Fitting a minibinder to a MarR family regulator

How can a small helical protein cover a surface where oily side chains lie among charged ones? Burying hydrocarbon is generally favorable, but stripping water from a charge is costly. That was the problem posed by our target, a MarR family winged helix-turn-helix transcriptional regulator from Actinomycetes.

The target sequence was: MTQLHVMRARQLFRDLGLHPGHELLMMYLWDTGPRRQSDLAAAFDTDSASMTRTVQRLERAGFVRRRPDPSDGRATLVETTPAGMALRGQVEKLWADLEDVTTGDMTQDERRVLLHGLERVEDNLAARQRPDPASAD

The starting binder, 76 residues long, was: SEEEREELLEIAKEIYREAEKVFGGRPELGDLKFLINEIEKAYKKRDVERQLMWLLRMIYLFPIFKVELEEEEENQ

Structure prediction before any mutation:
Amino acid sequence: MTQLHVMRARQLFRDLGLHPGHELLMMYLWDTGPRRQSDLAAAFDTDSASMTRTVQRLERAGFVRRRPDPSDGRATLVETTPAGMALRGQVEKLWADLEDVTTGDMTQDERRVLLHGLERVEDNLAARQRPDPASAD
Amino acid sequence: SEEEREELLEIAKEIYREAEKVFGGRPELGDLKFLINEIEKAYKKRDVERQLMWLLRMIYLFPIFKVELEEEEENQ
């Protein structure tokens, strides 16, 4: 992946006002609906303090809200707001655009080259393990 | 194909092993852990398109996180 692709992706996230890793939390919520904050911490293998900070940032940005879980008043449910749902289309477009650049610039031919390159590495390792005494110099 | 599916999974595992070296103890590792878990789910369902979708996120986010970490260290 080139530095140009990294810089472009960083700019797209800045344009949305969204920290790059935080869109994964939004994507998860769009797929699952409301989730306990503890379930989010488990899904992202992070401690509760870190997840609280992430949720608070998203809440301050207006993309999520927290409310008590009706089944356990000490637990917190995190859910998307109308603004967070509107963000969904922009984030999905961002990734679709990046997928097109990656697969589109590195389109079917360049994707085939990546997969072919991985096959070449495997083939080269296998060939070096085979007895071929004539090629050593 | 089955070999291609296994190769996509192995690529993700290699990225995650490198991420452990770079981001150990940082929250960025949790995001990458989420991604490899989603890739494994897609692998089990034989959903190659979804494997590629999540792998693309991982391929982009890993270097983004590295650049941001390097900038953070330069600005102390």
């Amino acid at each position: 992946m080139t530095q140009l692709h990294v810089m472009r992706a960083r700019q797209l996230f800045r344009d949305l006002g969204l920290h790059p890793g935080h869109e994964l939390l939004m994507m998860y919520l769009w797929d699952t609906g409301p989730r306990r904050q503890s379930d989010l911490a488990a899904a992202f293998d992070t401690d509760s303090a870190s997840m609280t900070r992430t949720v608070q940032r998203l809440e301050r940005a207006g993309f999520v809200r927290r409310r008590p879980d009706p089944s356990d008043g000490r637990a917190t449910l995190v859910e998307t707001t109308p603004a967070g749902m509107a963000l969904r289309g922009q984030v999905e477009k961002l990734w679709a655009d990046l997928e097109d650049v990656t697969t589109g610039d590195m389109t079917q031919d360049e994707r085939r080259v990546l997969l072919h390159g991985l096959e070449r590495v495997e083939d080269n390792l296998a060939a070096r393990q085979r007895p071929d005494p004539a090629s050593a110099d | 194909s089955e070999e291609e599916r296994e190769e996509l999974l192995e690529i993700a595992k290699e990225i995650y092993r490198e991420a452990e070296k770079v981001f150990g103890g940082r929250p960025e590792l949790g995001d990458l852990k989420f991604l490899i878990n989603e890739i494994e789910k897609a692998y089990k369902k034989r959903d190659v398109e979804r494997q590629l979708m999540w792998l693309l996120r991982m391929i982009y986010l890993f270097p983004i996180f590295k650049v941001e970490l390097e900038e953070e260290e330069e600005n102390q």

Every structure and binding effect here was computed, and none was measured. Each mutant was made from the current lead, the best design up to that point.

The first mutant combined E3L and E68W. The binder's Glu3 had no steady partner, while Glu68, on helix 3, formed a salt bridge with target Arg10. With these substitutions, the complex was predicted to form far less readily. No reliable binding geometry emerged. Losing the bridge was a plausible cause, though the two changes were not separated.

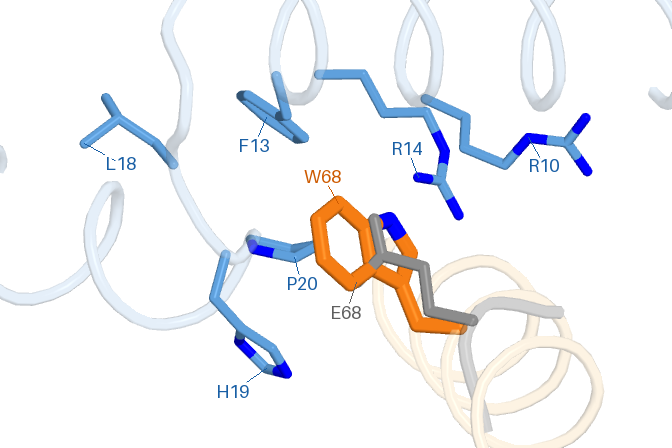
E68W is shown near target Arg10 and Pro20, with the old side chain gray, the new one orange and target residues blue. In every panel, a dashed line is a polar contact in that particular model; some don't hold up in repeat predictions, and the text doesn't count them.

P27E replaced a helix 2 proline that made no lasting contact with the target. The call was that predicted binding stayed about flat, so proline remained. The glutamate hydrogen-bonded to target Thr54, while helix 3 gained some contacts and lost others, perhaps leaving little net benefit.

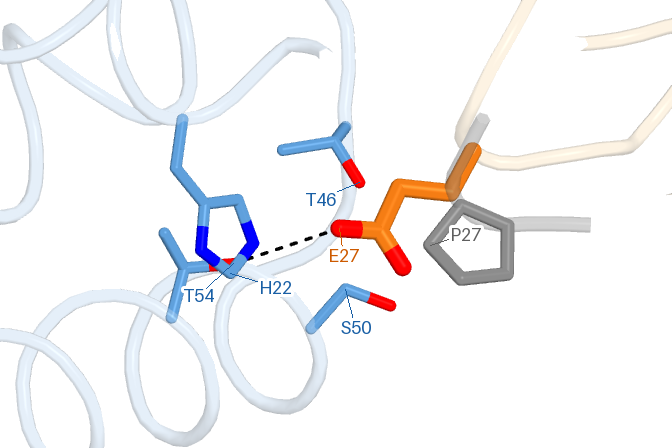
P27E is shown with target Ser50 and Thr54.

R57L changed a helix 3 arginine that lay against target Met27 and Trp95. The outcome was a large predicted loss of binding. The mutant could not be placed with confidence, suggesting that hydrophobicity alone did not satisfy this position.

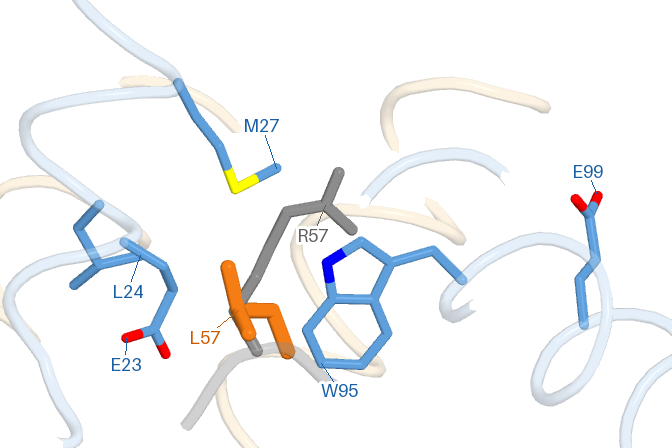
R57L appears beside target Met27 and Trp95.

F65M replaced a helix 3 ring resting on the target's loop at Pro20 and Gly21. With methionine, the complex was expected to form less readily. Its geometry was uncertain, but a flexible chain may have covered that loop less well than a flat ring.

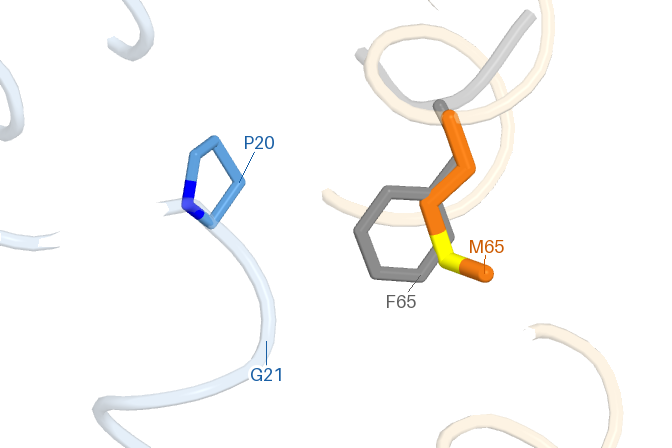
F65M is drawn with target Pro20 and Gly21.

D31F changed a helix 2 aspartate that sat against target Gly21 and Leu24. Here, predicted binding was sharply up, and this mutant became the current lead. Phenylalanine kept both neighbors and added target His22 and Phe44. It probably filled a largely nonpolar patch while removing the cost of burying a carboxylate.

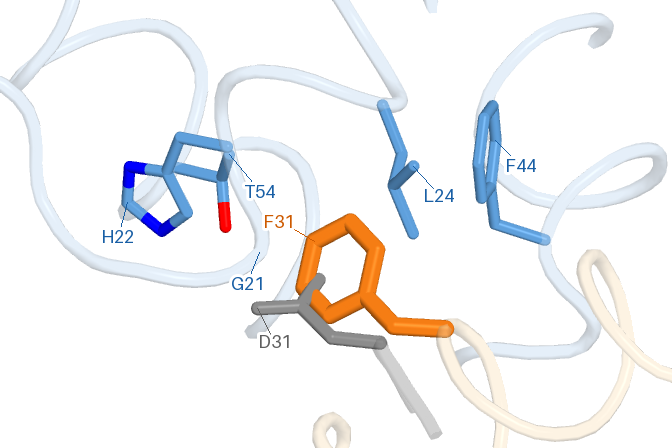
D31F is shown among target Gly21, His22, Leu24 and Phe44.

E68A trimmed the binder glutamate that paired with target Arg10 and, in this lead, also touched Pro20. The computed outcome was a large loss of binding. Alanine only grazed Arg10, and this single substitution pointed more directly to the value of the salt bridge.

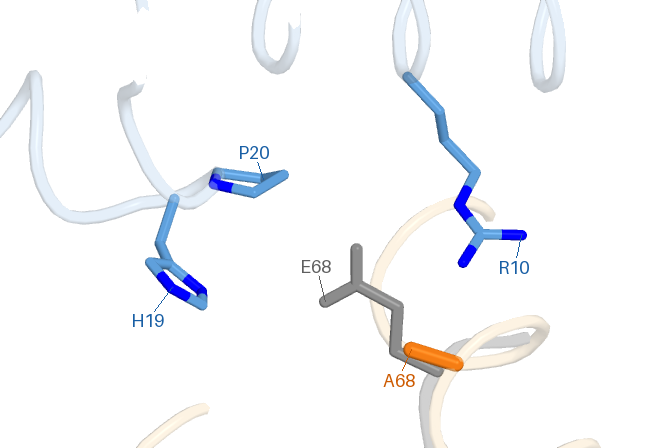
E68A appears with target Arg10 and Pro20.

R57V returned to the binder's Arg57, which now leaned on target Trp95. With valine there, the complex was predicted to form far less readily. Valine still touched Trp95, so the contacts did not explain the drop. Lost length or charge may have mattered.

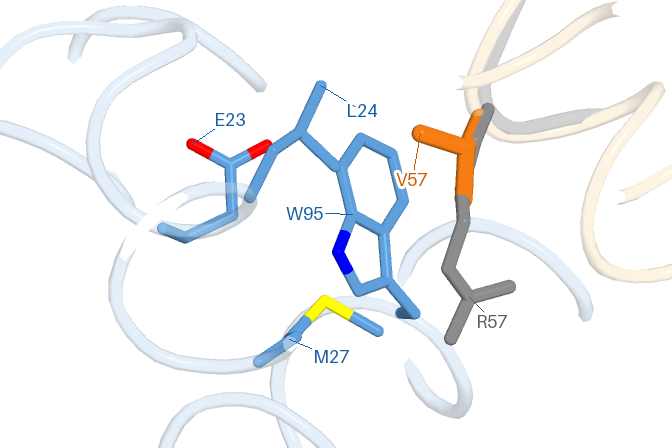
R57V is drawn near target Glu23, Met27 and Trp95.

G30L added a side chain to helix 2 where glycine only brushed target Phe44 and Asp45. The prediction put binding steeply down. Leucine reached target Thr46, but the binder's Pro27 lost contact with target Ser50. The added bulk may have hindered the helix's close approach.

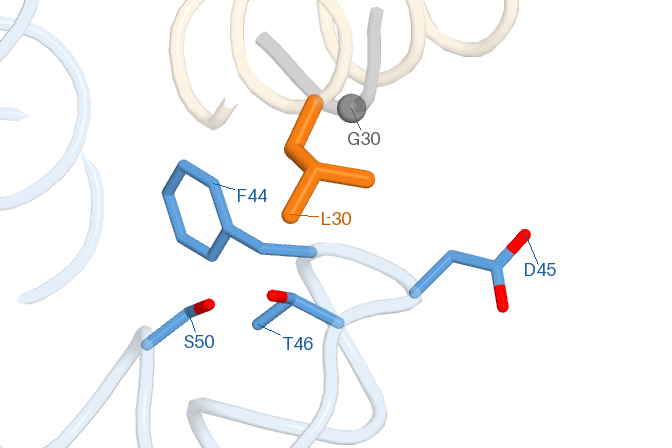
G30L is shown with target Phe44, Asp45, Thr46 and Ser50.

K66E and E68K together reversed two charges on helix 3. Lys66 had no regular partner, whereas Glu68 engaged target Arg10 and Pro20. The outcome was a predicted loss of binding. Neither new residue held a contact, and binder Ile59 and Leu61 lost target Met1 and Gly21, respectively. A broken salt bridge again fitted, although K66E could have contributed.

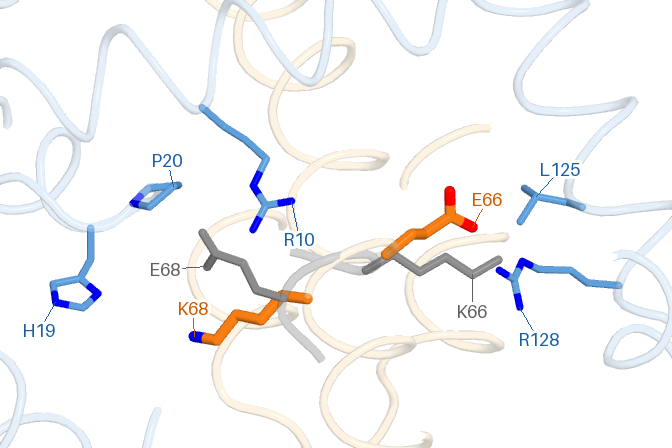
E68K and K66E appear with target Arg10, Pro20 and Arg128.

R57K exchanged the binder arginine lying on target Trp95 for lysine. After this substitution, the complex was predicted to form more readily, and the mutant became the current lead. Lysine touched both Met27 and Trp95 of the target. Since leucine and valine had fared poorly, the position seemed to prefer a long, positively charged chain, with lysine's smaller tip perhaps fitting more easily.

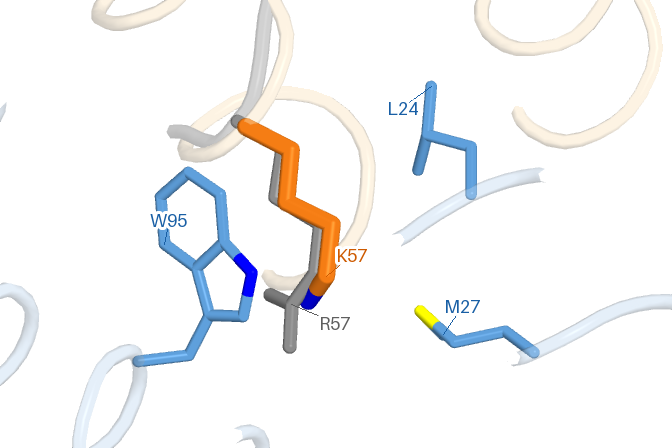
R57K is drawn beside target Leu24, Met27 and Trp95.

E14Y and F31Y came as a pair. Glu14, on helix 1, had no stable contact, while Phe31 met target Gly21, His22, Leu24 and Phe44. The call was that modelled binding went down. Tyr14 found no partner and Tyr31 kept the same neighbors, leaving no clear explanation. Burying the hydroxyl of Tyr31 was one possible cost.

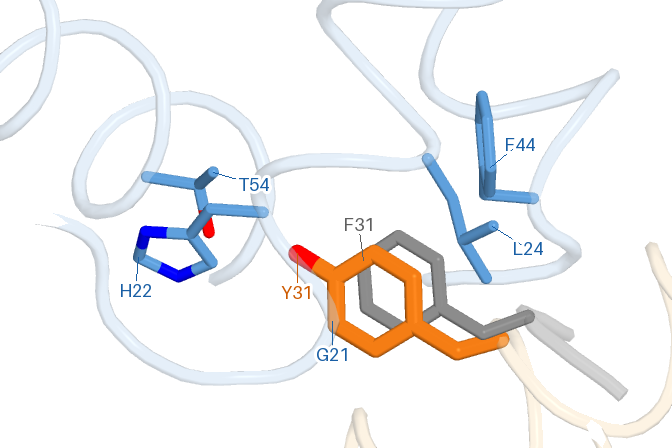
F31Y is shown among target Gly21, His22, Leu24 and Phe44.

L61M altered a helix 3 leucine nestled against target Phe13, Pro20, Gly21 and Leu24. The predicted result was a large loss of binding. Methionine kept Phe13 and Pro20 and reached Trp95, but gave up Gly21 and Leu24, and contacts changed elsewhere too. Leucine's branched shape probably fitted this spot more closely.

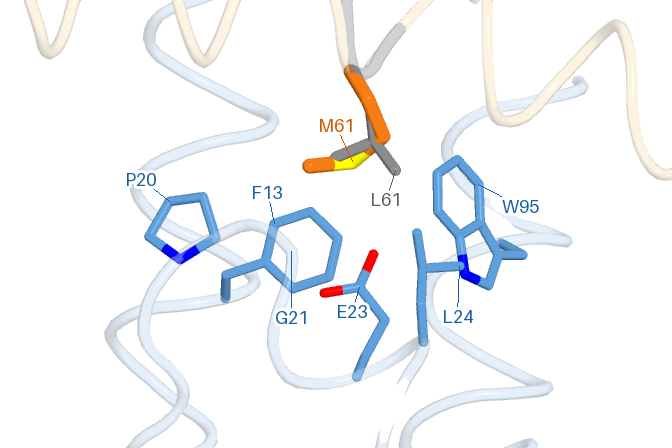
L61M appears with target Phe13, Pro20, Gly21, Leu24 and Trp95.

I11V shortened a helix 1 isoleucine that only skimmed target Leu114, Val121, Glu122 and Leu125. With valine, the complex was expected to form about as readily, and the lead was unchanged. Valine made no persistent contact, which suggested that those glancing touches had contributed little.

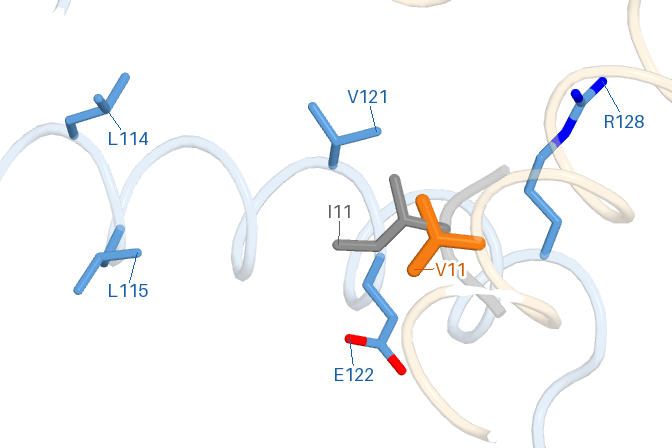
I11V is drawn with target Leu114, Val121 and Glu122.

The next mutant carried E4L and L56N. Glu4, on helix 1, scarcely reached target Leu115, and Leu56, on helix 3, rested against target Glu99 and Thr102. Predicted binding was up, and both substitutions passed into the current lead. Leu4 had no steady partner and Asn56 kept Glu99, while binder Leu61 and Glu68 gained packing against target Trp95 and Arg10, respectively. A polar amide may have suited the acidic neighbor, but neither substitution could be credited alone.

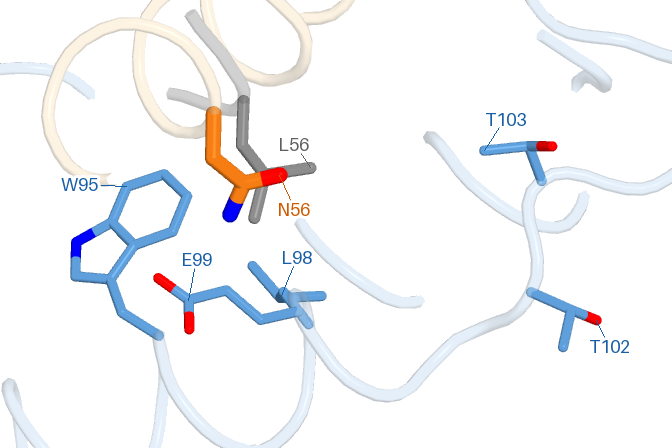
L56N is shown near target Glu99 and Thr102.

Y60M replaced a helix 3 tyrosine that touched target Met1, Ala9, Trp95 and Leu98 and hydrogen-bonded to the Leu98 backbone. The outcome was a computed loss of binding. Methionine met Trp95, Leu98 and Thr102, the binder shifted, and its Leu61 left target Gly21. The ring and its hydroxyl had probably helped seat the helix.

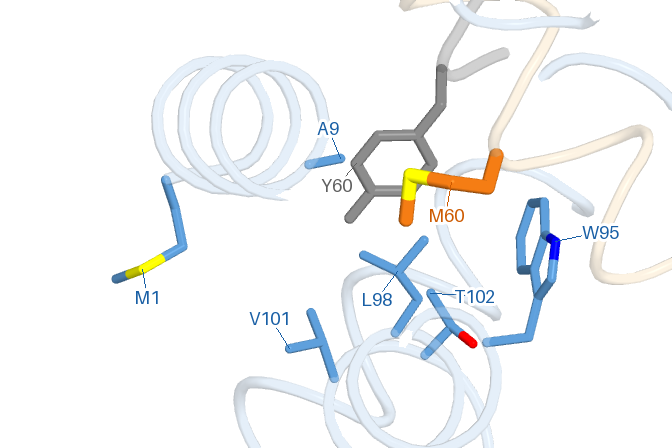
Y60M appears among target Met1, Ala9, Trp95, Leu98 and Thr102.

E14R and F34L changed the binder's unengaged Glu14 and its helix 2 Phe34, which spanned target Leu24, Tyr28 and Phe44. With both in place, the complex was predicted to form less readily. Arg14 made no lasting contact, Leu34 kept only Phe44, and binder Leu61 lost target Gly21. Reduced aromatic packing seemed the likelier cause, though it was not isolated.

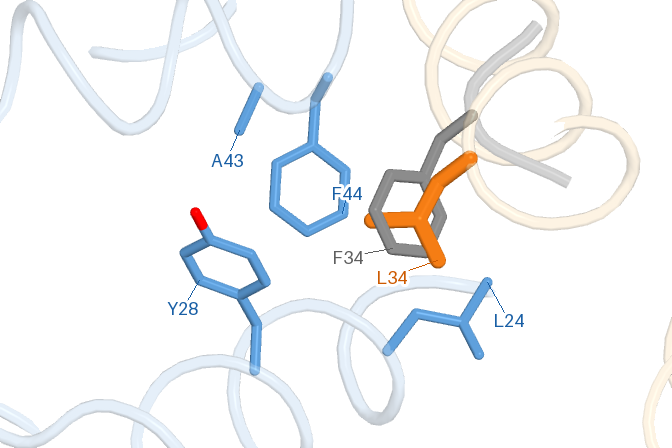
F34L is drawn with target Leu24, Tyr28 and Phe44.

G30W and Y60H altered the binder glycine lying lightly by target Phe44 and Asp45, and the tyrosine held against target Met1, Ala9, Trp95 and Leu98. The call was that predicted binding fell sharply. Tryptophan met target Phe44, Thr46, Met51 and Thr54, while histidine lost Ala9 and hydrogen-bonded to Thr102 instead of Leu98. The binder moved, its Lys33 gaining a salt bridge to target Asp45 and its Leu61 losing target Gly21. Either substitution might have disturbed the fit by more than the new contacts repaid.

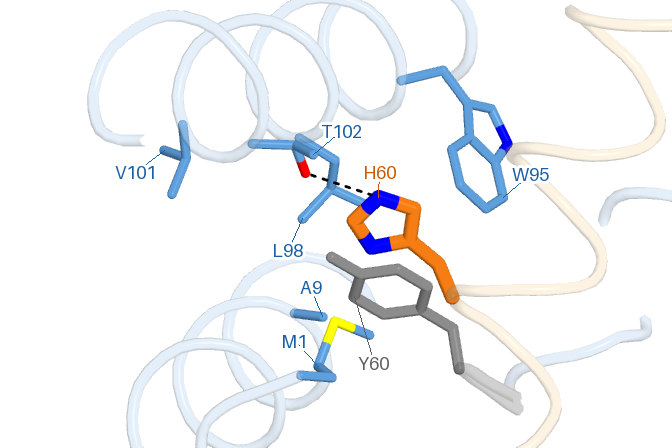
Y60H is shown with target Trp95, Leu98 and Thr102.

The best design overall therefore carried E4L, D31F, L56N and R57K. It was predicted to bind far better than the starting design, with a confidently modelled interface.

Its sequence was: SEELREELLEIAKEIYREAEKVFGGRPELGFLKFLINEIEKAYKKRDVERQLMWLNKMIYLFPIFKVELEEEEENQ

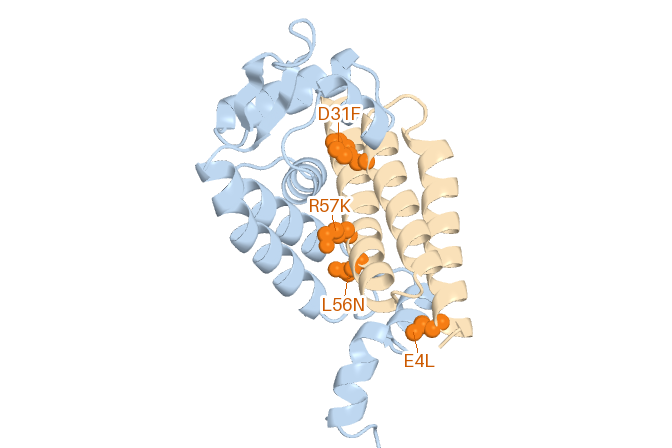
The whole final complex is shown with the target pale blue, the binder pale orange and the side chains changed by E4L, D31F, L56N and R57K as orange spheres.

So what did this target want? The predictions favored an interface carried by binder helices 2 and 3. On helix 2, that meant phenylalanine at 31, and probably at 34, against target Leu24 and Phe44. On helix 3, it meant branched Leu61 and aromatic Phe65 over the target's Pro20 and Gly21, with Tyr60 bonding to the backbone of target Leu98. They also favored a long, positive side chain at 57, preferably lysine, against target Met27 and Trp95, and glutamate at 68, joined by Glu71, facing target Arg10. Position 56 accepted a polar residue, and helix 1 seemed to matter less. The predictions argued against bulk at 30, aspartate at 31, short hydrophobic chains at 57, methionine at 60, 61 or 65, and giving up the negative charge at 68.